# Fitting an antibody Fv to a glycine–tRNA ligase beta subunit

A phenylalanine sat at the heart of this site, between a leucine-rich helical surface and a pair of aspartates leading into a loop. The target was the beta subunit of glycine–tRNA ligase from Gammaproteobacteria, possibly just one domain of it. All structures and outcomes here were computed, not measured.

Target: MAKAEDDIGTIDVALCVEPAEQVLAQSVLSLAKEVQPLIAQGEYTAVLDKLAGLRQPVDNFFDNVMVNAEDAKLRQNRLAILNTLQGLFLQVADISLLQ

Starting Fv: VH: EVKLHQSGAELVNPGASVKISCKAPGYLFALYRTEWVKQRPGHGLEWIGEITAFFAKINYNEKFKDKATFTADTSSNTAYMQLSSLTSDDSAVYYCAKERLSYWGQGTTVTVSS VL: DIELTQSPSSMYASLGERVTITCKASQDIGLKLNWFQQKPGKSPKTLIYHASNLFDGVPSRFSGSGSGQDYSLIISSLEFEDMGIYYCLQLNKLPFTFGGGTKLELK

Computed backbone of the complex, before any changes:
Amino acid sequence: MAKAEDDIGTIDVALCVEPAEQVLAQSVLSLAKEVQPLIAQGEYTAVLDKLAGLRQPVDNFFDNVMVNAEDAKLRQNRLAILNTLQGLFLQVADISLLQ
Amino acid sequence: EVKLHQSGAELVNPGASVKISCKAPGYLFALYRTEWVKQRPGHGLEWIGEITAFFAKINYNEKFKDKATFTADTSSNTAYMQLSSLTSDDSAVYYCAKERLSYWGQGTTVTVSS
Amino acid sequence: DIELTQSPSSMYASLGERVTITCKASQDIGLKLNWFQQKPGKSPKTLIYHASNLFDGVPSRFSGSGSGQDYSLIISSLEFEDMGIYYCLQLNKLPFTFGGGTKLELK
């Protein structure tokens, strides 16, 4: 259980064969870099604003990409993209418990 | 293999409400859309709508906007559809589905008594 | 709403026969069409997604083709287990809509 989460795969951009997949992967990787200083500064409203910008790329991804591809490498890479995205959200979501 | 588990059959009175559950595997639940579909014997299939918990995004088919209400509980990986003001036209099998209607639950039969 | 018209509504076919089922959309749906099978008392089983992609675990005797408004599901050599009702589904425009179904029975 913890092992599966601890073994989060690295996103391999070369395995992003679909345009919507490429856009989401790039957006997630860029956002991961952008939010680090904001999180360190406690700027959680700014982080949430940036996370909200993922709505369109995520919608396009699910409209055009089958996550559960027969090719295991493609499938695992698509899961790595989503897992990385969820990890960013979870860092901020725990703040809701401070109210 | 992906399995979606729906709540059991319901026998209900006209005018009442019913709430159908759909439990999905995996901790990525909040990111996936959950689709809802109605199938009446001899009347084919109708898409009711969809919910994505992550962005609190809901799309209803206009035909069902006053009939169905979608919710989700990410802590239990469960999506819900409530059907209100039940009539005999609401007697049907209801399915949940995931990944653009590629993975389907086992169905929940709702029977509205006369 | 986008209407999907399936043909035929029902048919009989023999084991080993090539079966073709068609689905015509009321407008261009850009290959965003799925095919699924439903057996009596069972939930739907996806066969084809995005018009021509074989879904995981589906036998290679199933294939899909088409573009624009006109799509086909083909079973190259009918087997006993292929009896059931076949549906098309468009995912191009909300609300998503279904064809009326094609009941396939063995002679």
């Amino acid at each position: 259980m913890a092992k599966a989460e601890d073994d989060i795969g690295t996103i391999d951009v070369a395995l992003c064969v679909e345009p919507a997949e490429q856009v989401l992967a790039q957006s997630v990787l860029s956002l991961a870099k952008e939010v680090q200083p904001l999180i360190a500064q406690g700027e959680y409203t700014a982080v949430l604003d940036k996370l909200a910008g993922l709505r369109q790329p995520v919608d396009n991804f699910f409209d055009n990409v089958m996550v559960n591809a027969e090719d295991a490498k493609l499938r695992q890479n698509r899961l790595a993209i989503l897992n990385t995205l969820q990890g960013l959200f979870l860092q901020v979501a725990d703040i809701s418990l401070l109210q | 293999e992906v399995k979606l588990h729906q709540s059991g059959a319901e026998l209900v009175n006209p005018g009442a409400s019913v709430k159908i559950s759909c439990k999905a595997p995996g901790y990525l639940f909040a990111l996936y859309r959950t689709e809802w579909v109605k199938q009446r014997p001899g009347h084919g299939l109708e898409w009711i709508g969809e919910i994505t918990a992550f962005f609190a995004k809901i799309n209803y088919n206009e035909k069902f906007k006053d009939k169905a209400t979608f919710t989700a509980d990410t802590s239990s990986n469960t999506a819900y559809m409530q059907l209100s003001s039940l009539t005999s036209d609401d007697s049907a099998v209801y399915y949940c589905a995931k990944e653009r209607l590629s993975y389907w639950g086992q169905g929940t039969t709702v029977t509205v008594s006369s | 709403d986008i209407e999907l018209t399936q043909s035929p509504s029902s048919m009989y076919a023999s084991l080993g026969e090539r079966v073709t089922i068609t689905c015509k959309a009321s407008q261009d749906i850009g290959l965003k069409l799925n095919w699924f099978q439903q057996k009596p008392g069972k939930s739907p089983k996806t066969l084809i997604y995005h018009a021509s992609n074989l879904f995981d675990g589906v036998p290679s005797r199933f294939s899909g083709s088409g573009s624009g408004q006109d799509y086909s599901l083909i079973i190259s050599s009918l087997e006993f287990e292929d009896m059931g009702i076949y549906y098309c589904l468009q995912l191009n425009k909300l609300p998503f809509t279904f064809g009326g179904g094609t009941k396939l029975e063995l002679k």

Numbering is sequential along each chain. Binder residues carry VH or VL, and unlabelled ones are the target's. Each round mutated the parent, the best design up to then.

## The helical face and its acidic edge

Round 1 tried VH L31F, in CDR-H1, where the leucine lay against F62, L82 and L85. It ranked worse. The ring reached Q86 in place of L82, and neighbouring CDR-H1 contacts with N83 and Q86 disappeared, suggesting that its bulk disturbed the loop.

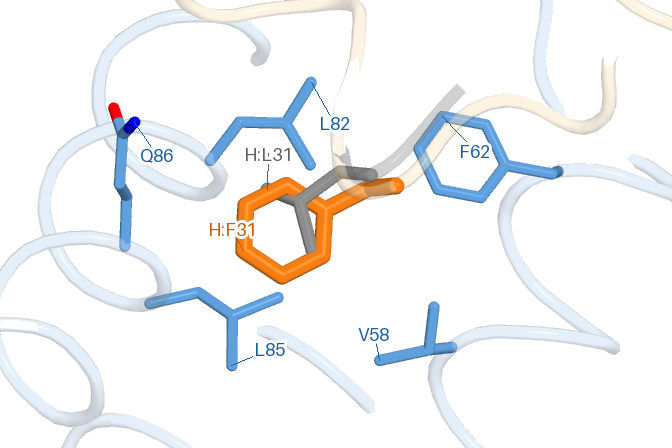
VH L31F near F62, L82 and L85, with the old side chain gray, the new one orange and the target blue. Dashes in these pictures mark polar contacts in a single prediction; the text counts only contacts that most of the models share.

In round 2, VH T52R replaced a CDR-H2 threonine with no lasting target contact. This design ranked better and became the parent. The arginine lay along V58 and formed a salt bridge with D59, probably outweighing some lost packing on V67.

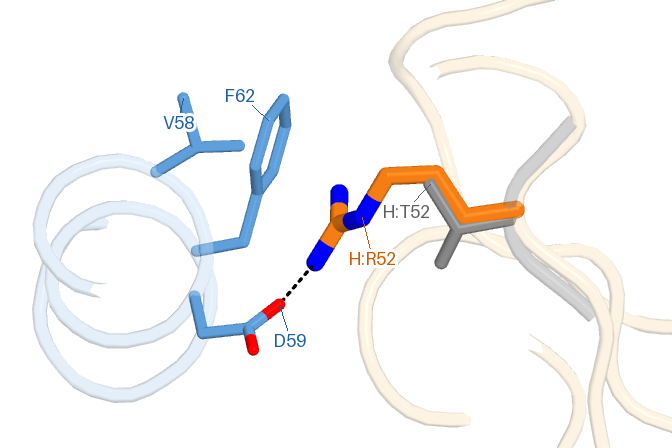
VH T52R with V58, D59 and F62.

VH L31G, in round 3, removed the side chain touching F62, L82 and L85. The result ranked far worse. Glycine only grazed F62, the pose moved, and VH L28 left L82 and Q86. The leucine had apparently anchored this hydrophobic patch.

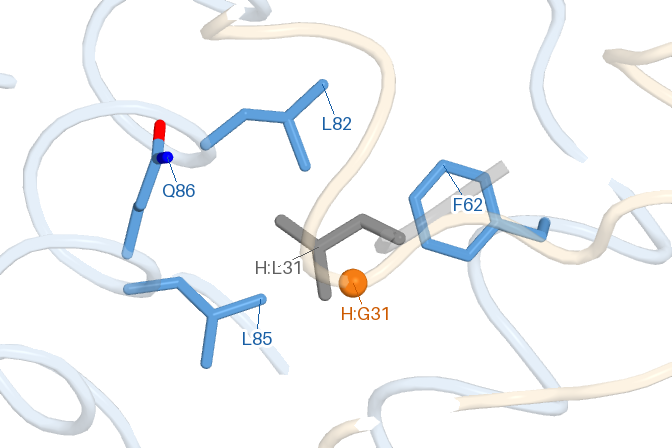
VH L31G with F62, L82 and L85.

Round 4 combined VH L31S/F54L/F55Y with VL K32R. Besides the leucine's patch, this involved CDR-H2: VH F54 touched L85, Q86 and F89, while VH F55 touched L54, R55, V58 and F89, its backbone hydrogen-bonding to R55. VL K32 brushed N64. The combination ranked far worse. Serine kept only F62, and new hydrogen bonds from tyrosine to D59 and arginine to N64 seemingly could not repay the thinner packing.

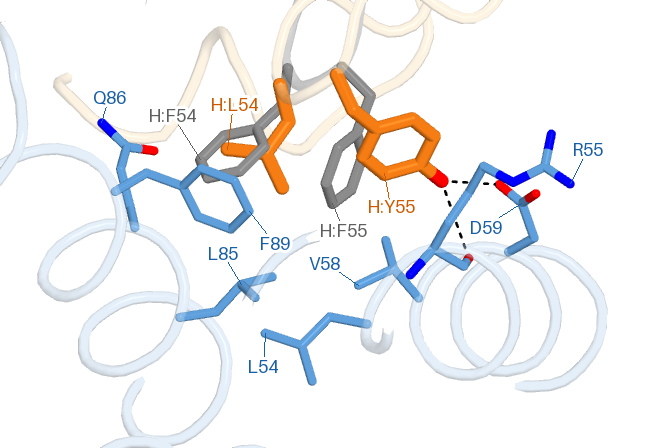
VH F55Y/F54L with R55, V58, D59, L85 and F89.

Round 5, VH L31V/Y32E/F54P/F55L, changed the same three hydrophobic residues and a tyrosine resting on F62. It ranked far worse. The Fv shifted, proline held only F89, and valine missed L82. Shrinking so many side chains probably undermined the fit, though no single mutation could be blamed.

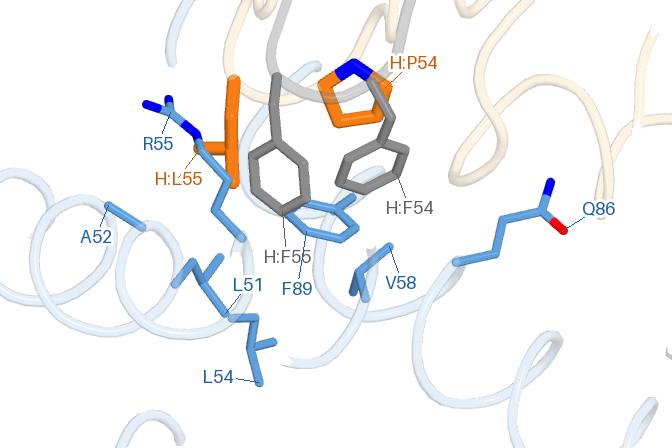
VH F55L/F54P with A52, R55, V58 and F89.

## CDR-H2 and its surroundings

Round 6 tested VH I58T, at a position without a steady target contact. The ranking hardly moved, so the parent stayed. Threonine made no contact either, and losing the backbone hydrogen bond from VH F55 to R55 appeared to cost little.

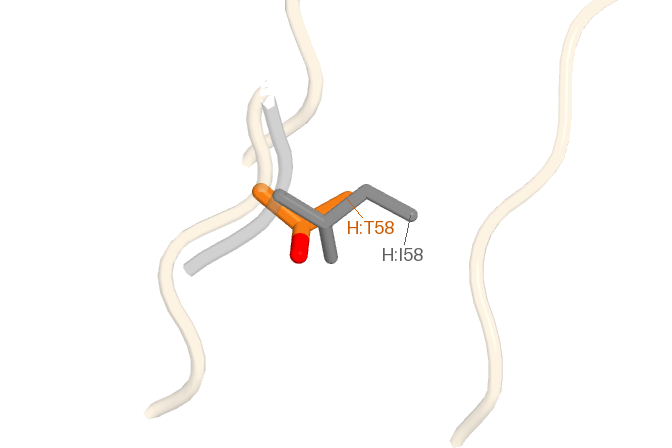
VH I58T, with no target residue close enough to draw.

VH F54I, in round 7, replaced the ring spanning L85, Q86 and F89, and ranked worse. Isoleucine reached only F89. Being hydrophobic was apparently not enough without the ring's reach.

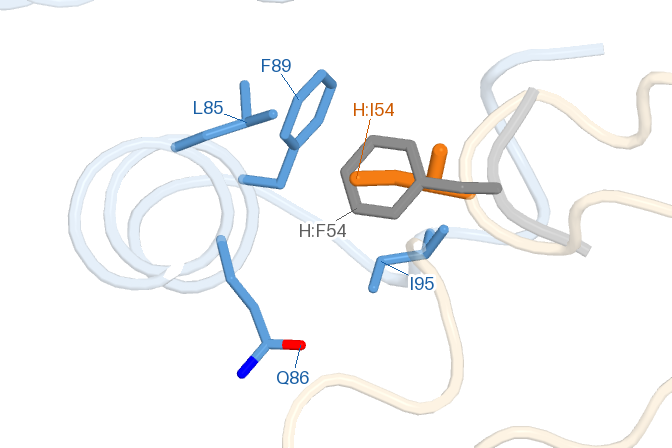
VH F54I with L85, Q86 and F89.

Round 8 brought VH F55R to the ring's seat among L54, R55, V58 and F89. This ranked far worse. Arginine touched A52 and F89, while VH R52 lost V58 and VH F54 lost L85. A positive charge likely suited this greasy spot poorly, especially near the target's R55.

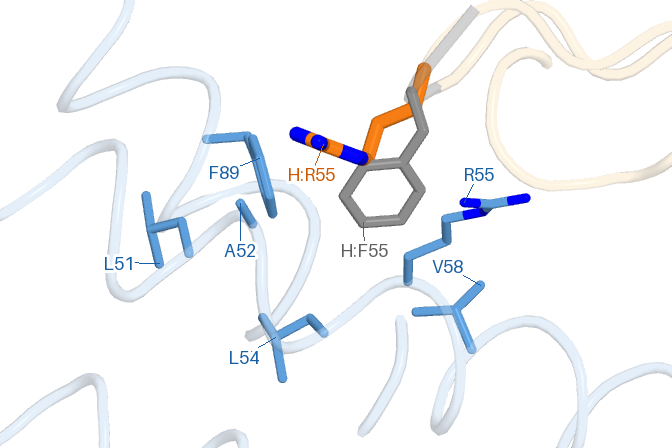
VH F55R with A52, R55, V58 and F89.

Round 9 made VH Y27S/L31F/F55T/E99D. Beyond the two familiar hydrophobic positions, VH Y27 skimmed L79, and VH E99 in CDR-H3 touched M66 and hydrogen-bonded to the V67 backbone. The set ranked far worse. In a shifted pose, serine bonded to Q86 and threonine to D59, but aspartate scarcely reached M66 and VH K57 lost its D59 salt bridge. The new polar contacts seemed a poor exchange.

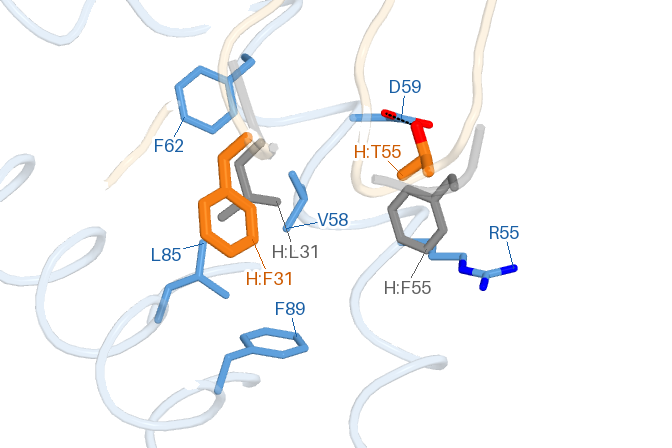
VH F55T/L31F with R55, D59, F62 and L85, the old binder laid onto the new pose.

Those positions, with the same parental contacts, became VH Y27A/L31I/F55Q/E99F in round 10. The design ranked far worse. The Fv moved, glutamine lay on R55 and D59 instead of the hydrophobic patch, and the new phenylalanine touched V67 without bonding to its backbone. Either loss could have contributed.

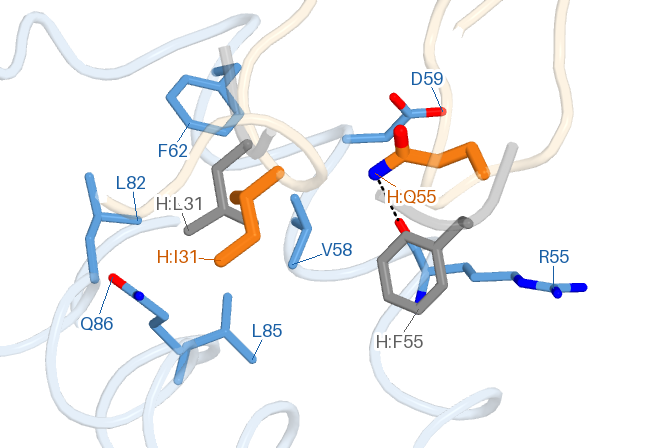
VH F55Q/L31I with R55, D59, F62 and L85.

## The M66 loop and the helices beside it

Round 11 paired VH Y27I/L28V/E99R with VL Y49L. The old residues had, respectively, skimmed L79, touched L82 and Q86, held M66 and V67, and rested on M66. It ranked far worse. No reliable binding pose emerged, so contacts could not explain the result.

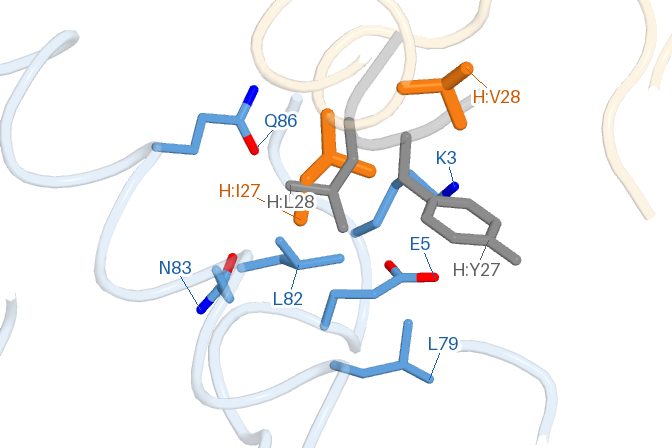
VH Y27I/L28V with L79, L82, N83 and Q86.

In round 12, VH E99S alone replaced the glutamate that held M66 and the V67 backbone. The ranking was far worse. Serine made no lasting contact, and presumably lacked the reach or charge this position needed.

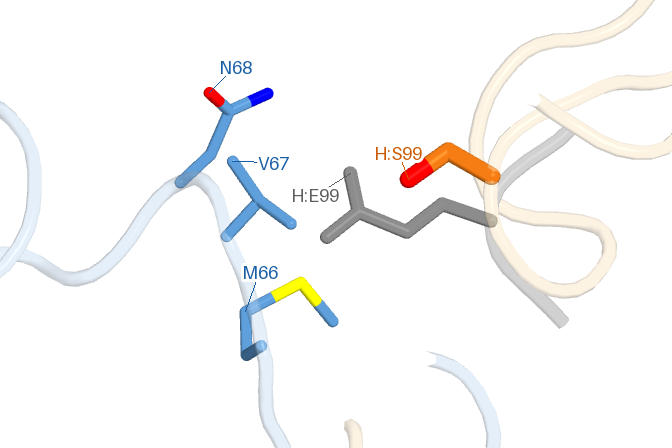
VH E99S with M66, V67 and N68.

Round 13 isolated VH F55Y, adding a hydroxyl to the ring against L54, R55, V58 and F89. It ranked worse. Tyrosine retained only R55 and V58, perhaps because the hydroxyl kept the ring from settling into a nonpolar space.

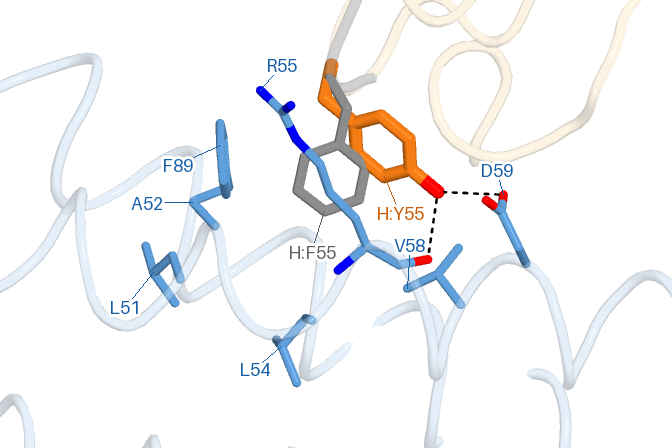
VH F55Y with L54, R55, V58 and F89.

Round 14 isolated VH E99D, shortening the acid that contacted M66 and V67. It ranked about level with the parent, which was retained. Aspartate merely grazed F62 and M66 and lost the V67 hydrogen bond. Compared with serine, this hinted that the negative charge mattered more than that bond, though the contacts did not show why.

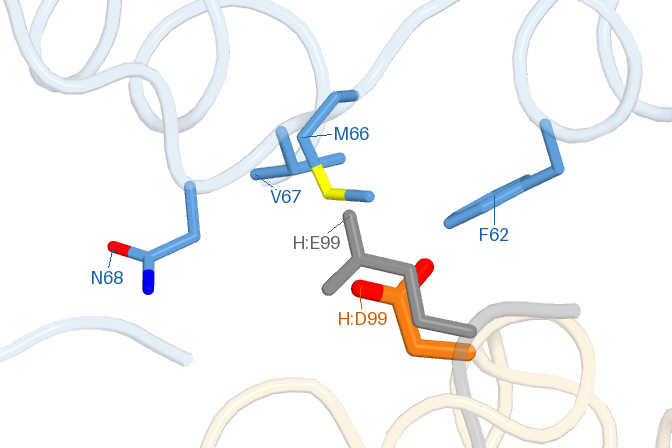
VH E99D with F62, M66 and V67.

VH R100Q, in round 15, changed a CDR-H3 arginine that lay on D63 and hydrogen-bonded to its backbone. It ranked better and was carried forward. Glutamine bonded to the backbones of F62 and V65, while neighbours gained packing on V67 and N68. The shorter, neutral amide probably fitted the helix end more snugly.

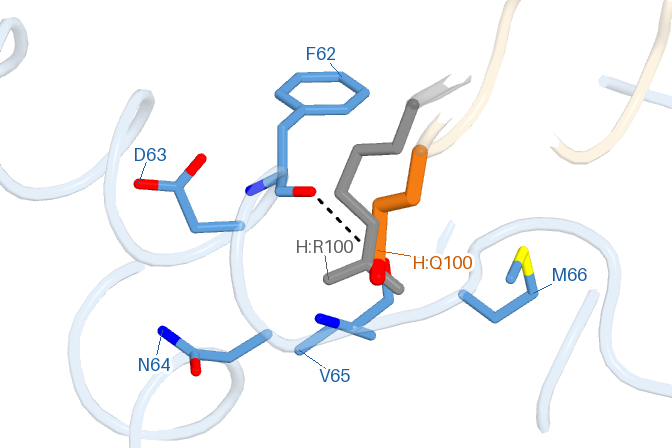
VH R100Q with F62, D63 and V65.

## The acidic patches and the rim

Round 16 tried VH R52L, replacing the arginine that touched V58 and paired with D59. The mutant ranked far worse. Leucine hardly met D59, and although VH R33 picked up a salt bridge there, it apparently could not replace a long, positive side chain at this position.

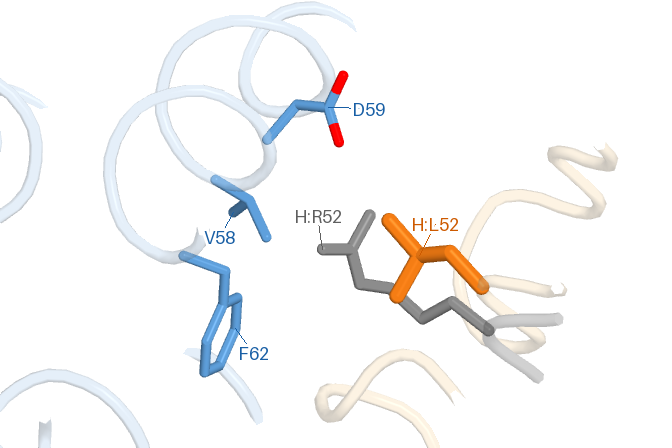
VH R52L with V58, D59 and F62.

Round 17 joined VH L28F/Y32F with VL N53K/L94R. VH L28 had touched L82 and Q86, and VH Y32 had touched M1, F62 and V67, also bonding to the M1 backbone. Neither VL residue had a steady contact. This design ranked better and became the parent. VH F28 extended to I8, L79 and N83, and VH F32 traded M1 for L82. VL K53 formed a salt bridge with E18, as did VL R94 with D63. Broader packing and matched charges plausibly both helped, but their shares could not be separated.

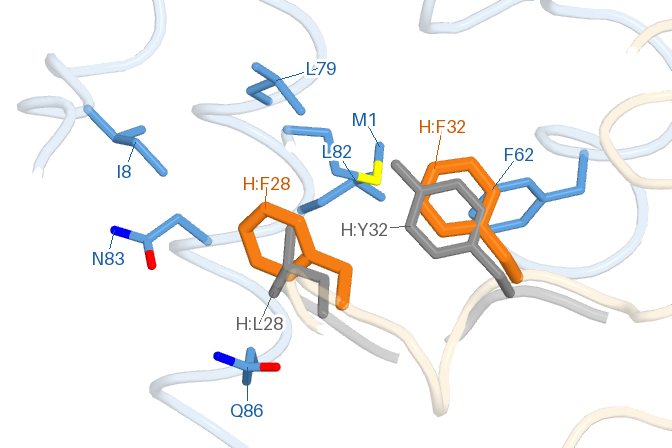
VH L28F/Y32F with I8, F62, L79, L82 and Q86.

## What the target wants from a binder

The best design overall carried VH L28F/Y32F/T52R/R100Q and VL N53K/L94R. It ranked far better than the start, with a confidently predicted interface.

Final Fv: VH: EVKLHQSGAELVNPGASVKISCKAPGYFFALFRTEWVKQRPGHGLEWIGEIRAFFAKINYNEKFKDKATFTADTSSNTAYMQLSSLTSDDSAVYYCAKEQLSYWGQGTTVTVSS VL: DIELTQSPSSMYASLGERVTITCKASQDIGLKLNWFQQKPGKSPKTLIYHASKLFDGVPSRFSGSGSGQDYSLIISSLEFEDMGIYYCLQLNKRPFTFGGGTKLELK

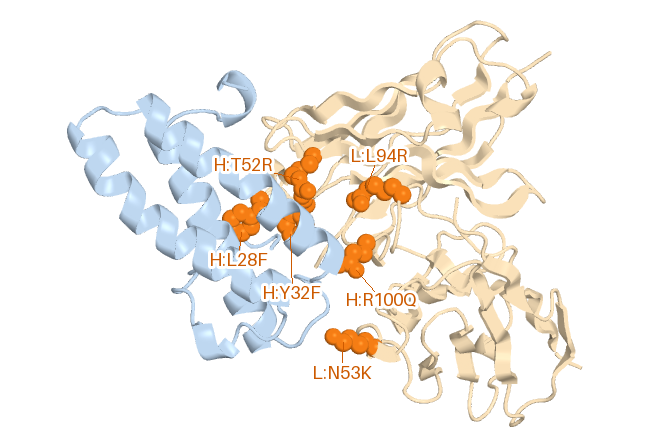
The whole final complex, target pale blue and binder pale orange, with side chains differing from the start as orange spheres.

The predictions favored well-fitted hydrophobic side chains on the helices: leucine at VH 31 against F62, L82 and L85, and phenylalanines at VH 54 and 55 over the A52, R55, V58 and F89 surface. At the acidic edge they favored arginine at VH 52, facing D59. Along the F62 to N68 stretch they preferred an acid at VH 99 and a backbone-bonding glutamine at VH 100. Phenylalanines at VH 28 and 32, and positive VL residues facing E18 and D63, were supported only as a group.

The changes to avoid, by these predictions, were glycine or phenylalanine at VH 31, isoleucine at VH 54, a hydroxyl or positive charge at VH 55, leucine at VH 52 and serine at VH 99. Extra hydrogen bonds did not rescue designs that gave up the hydrophobic core.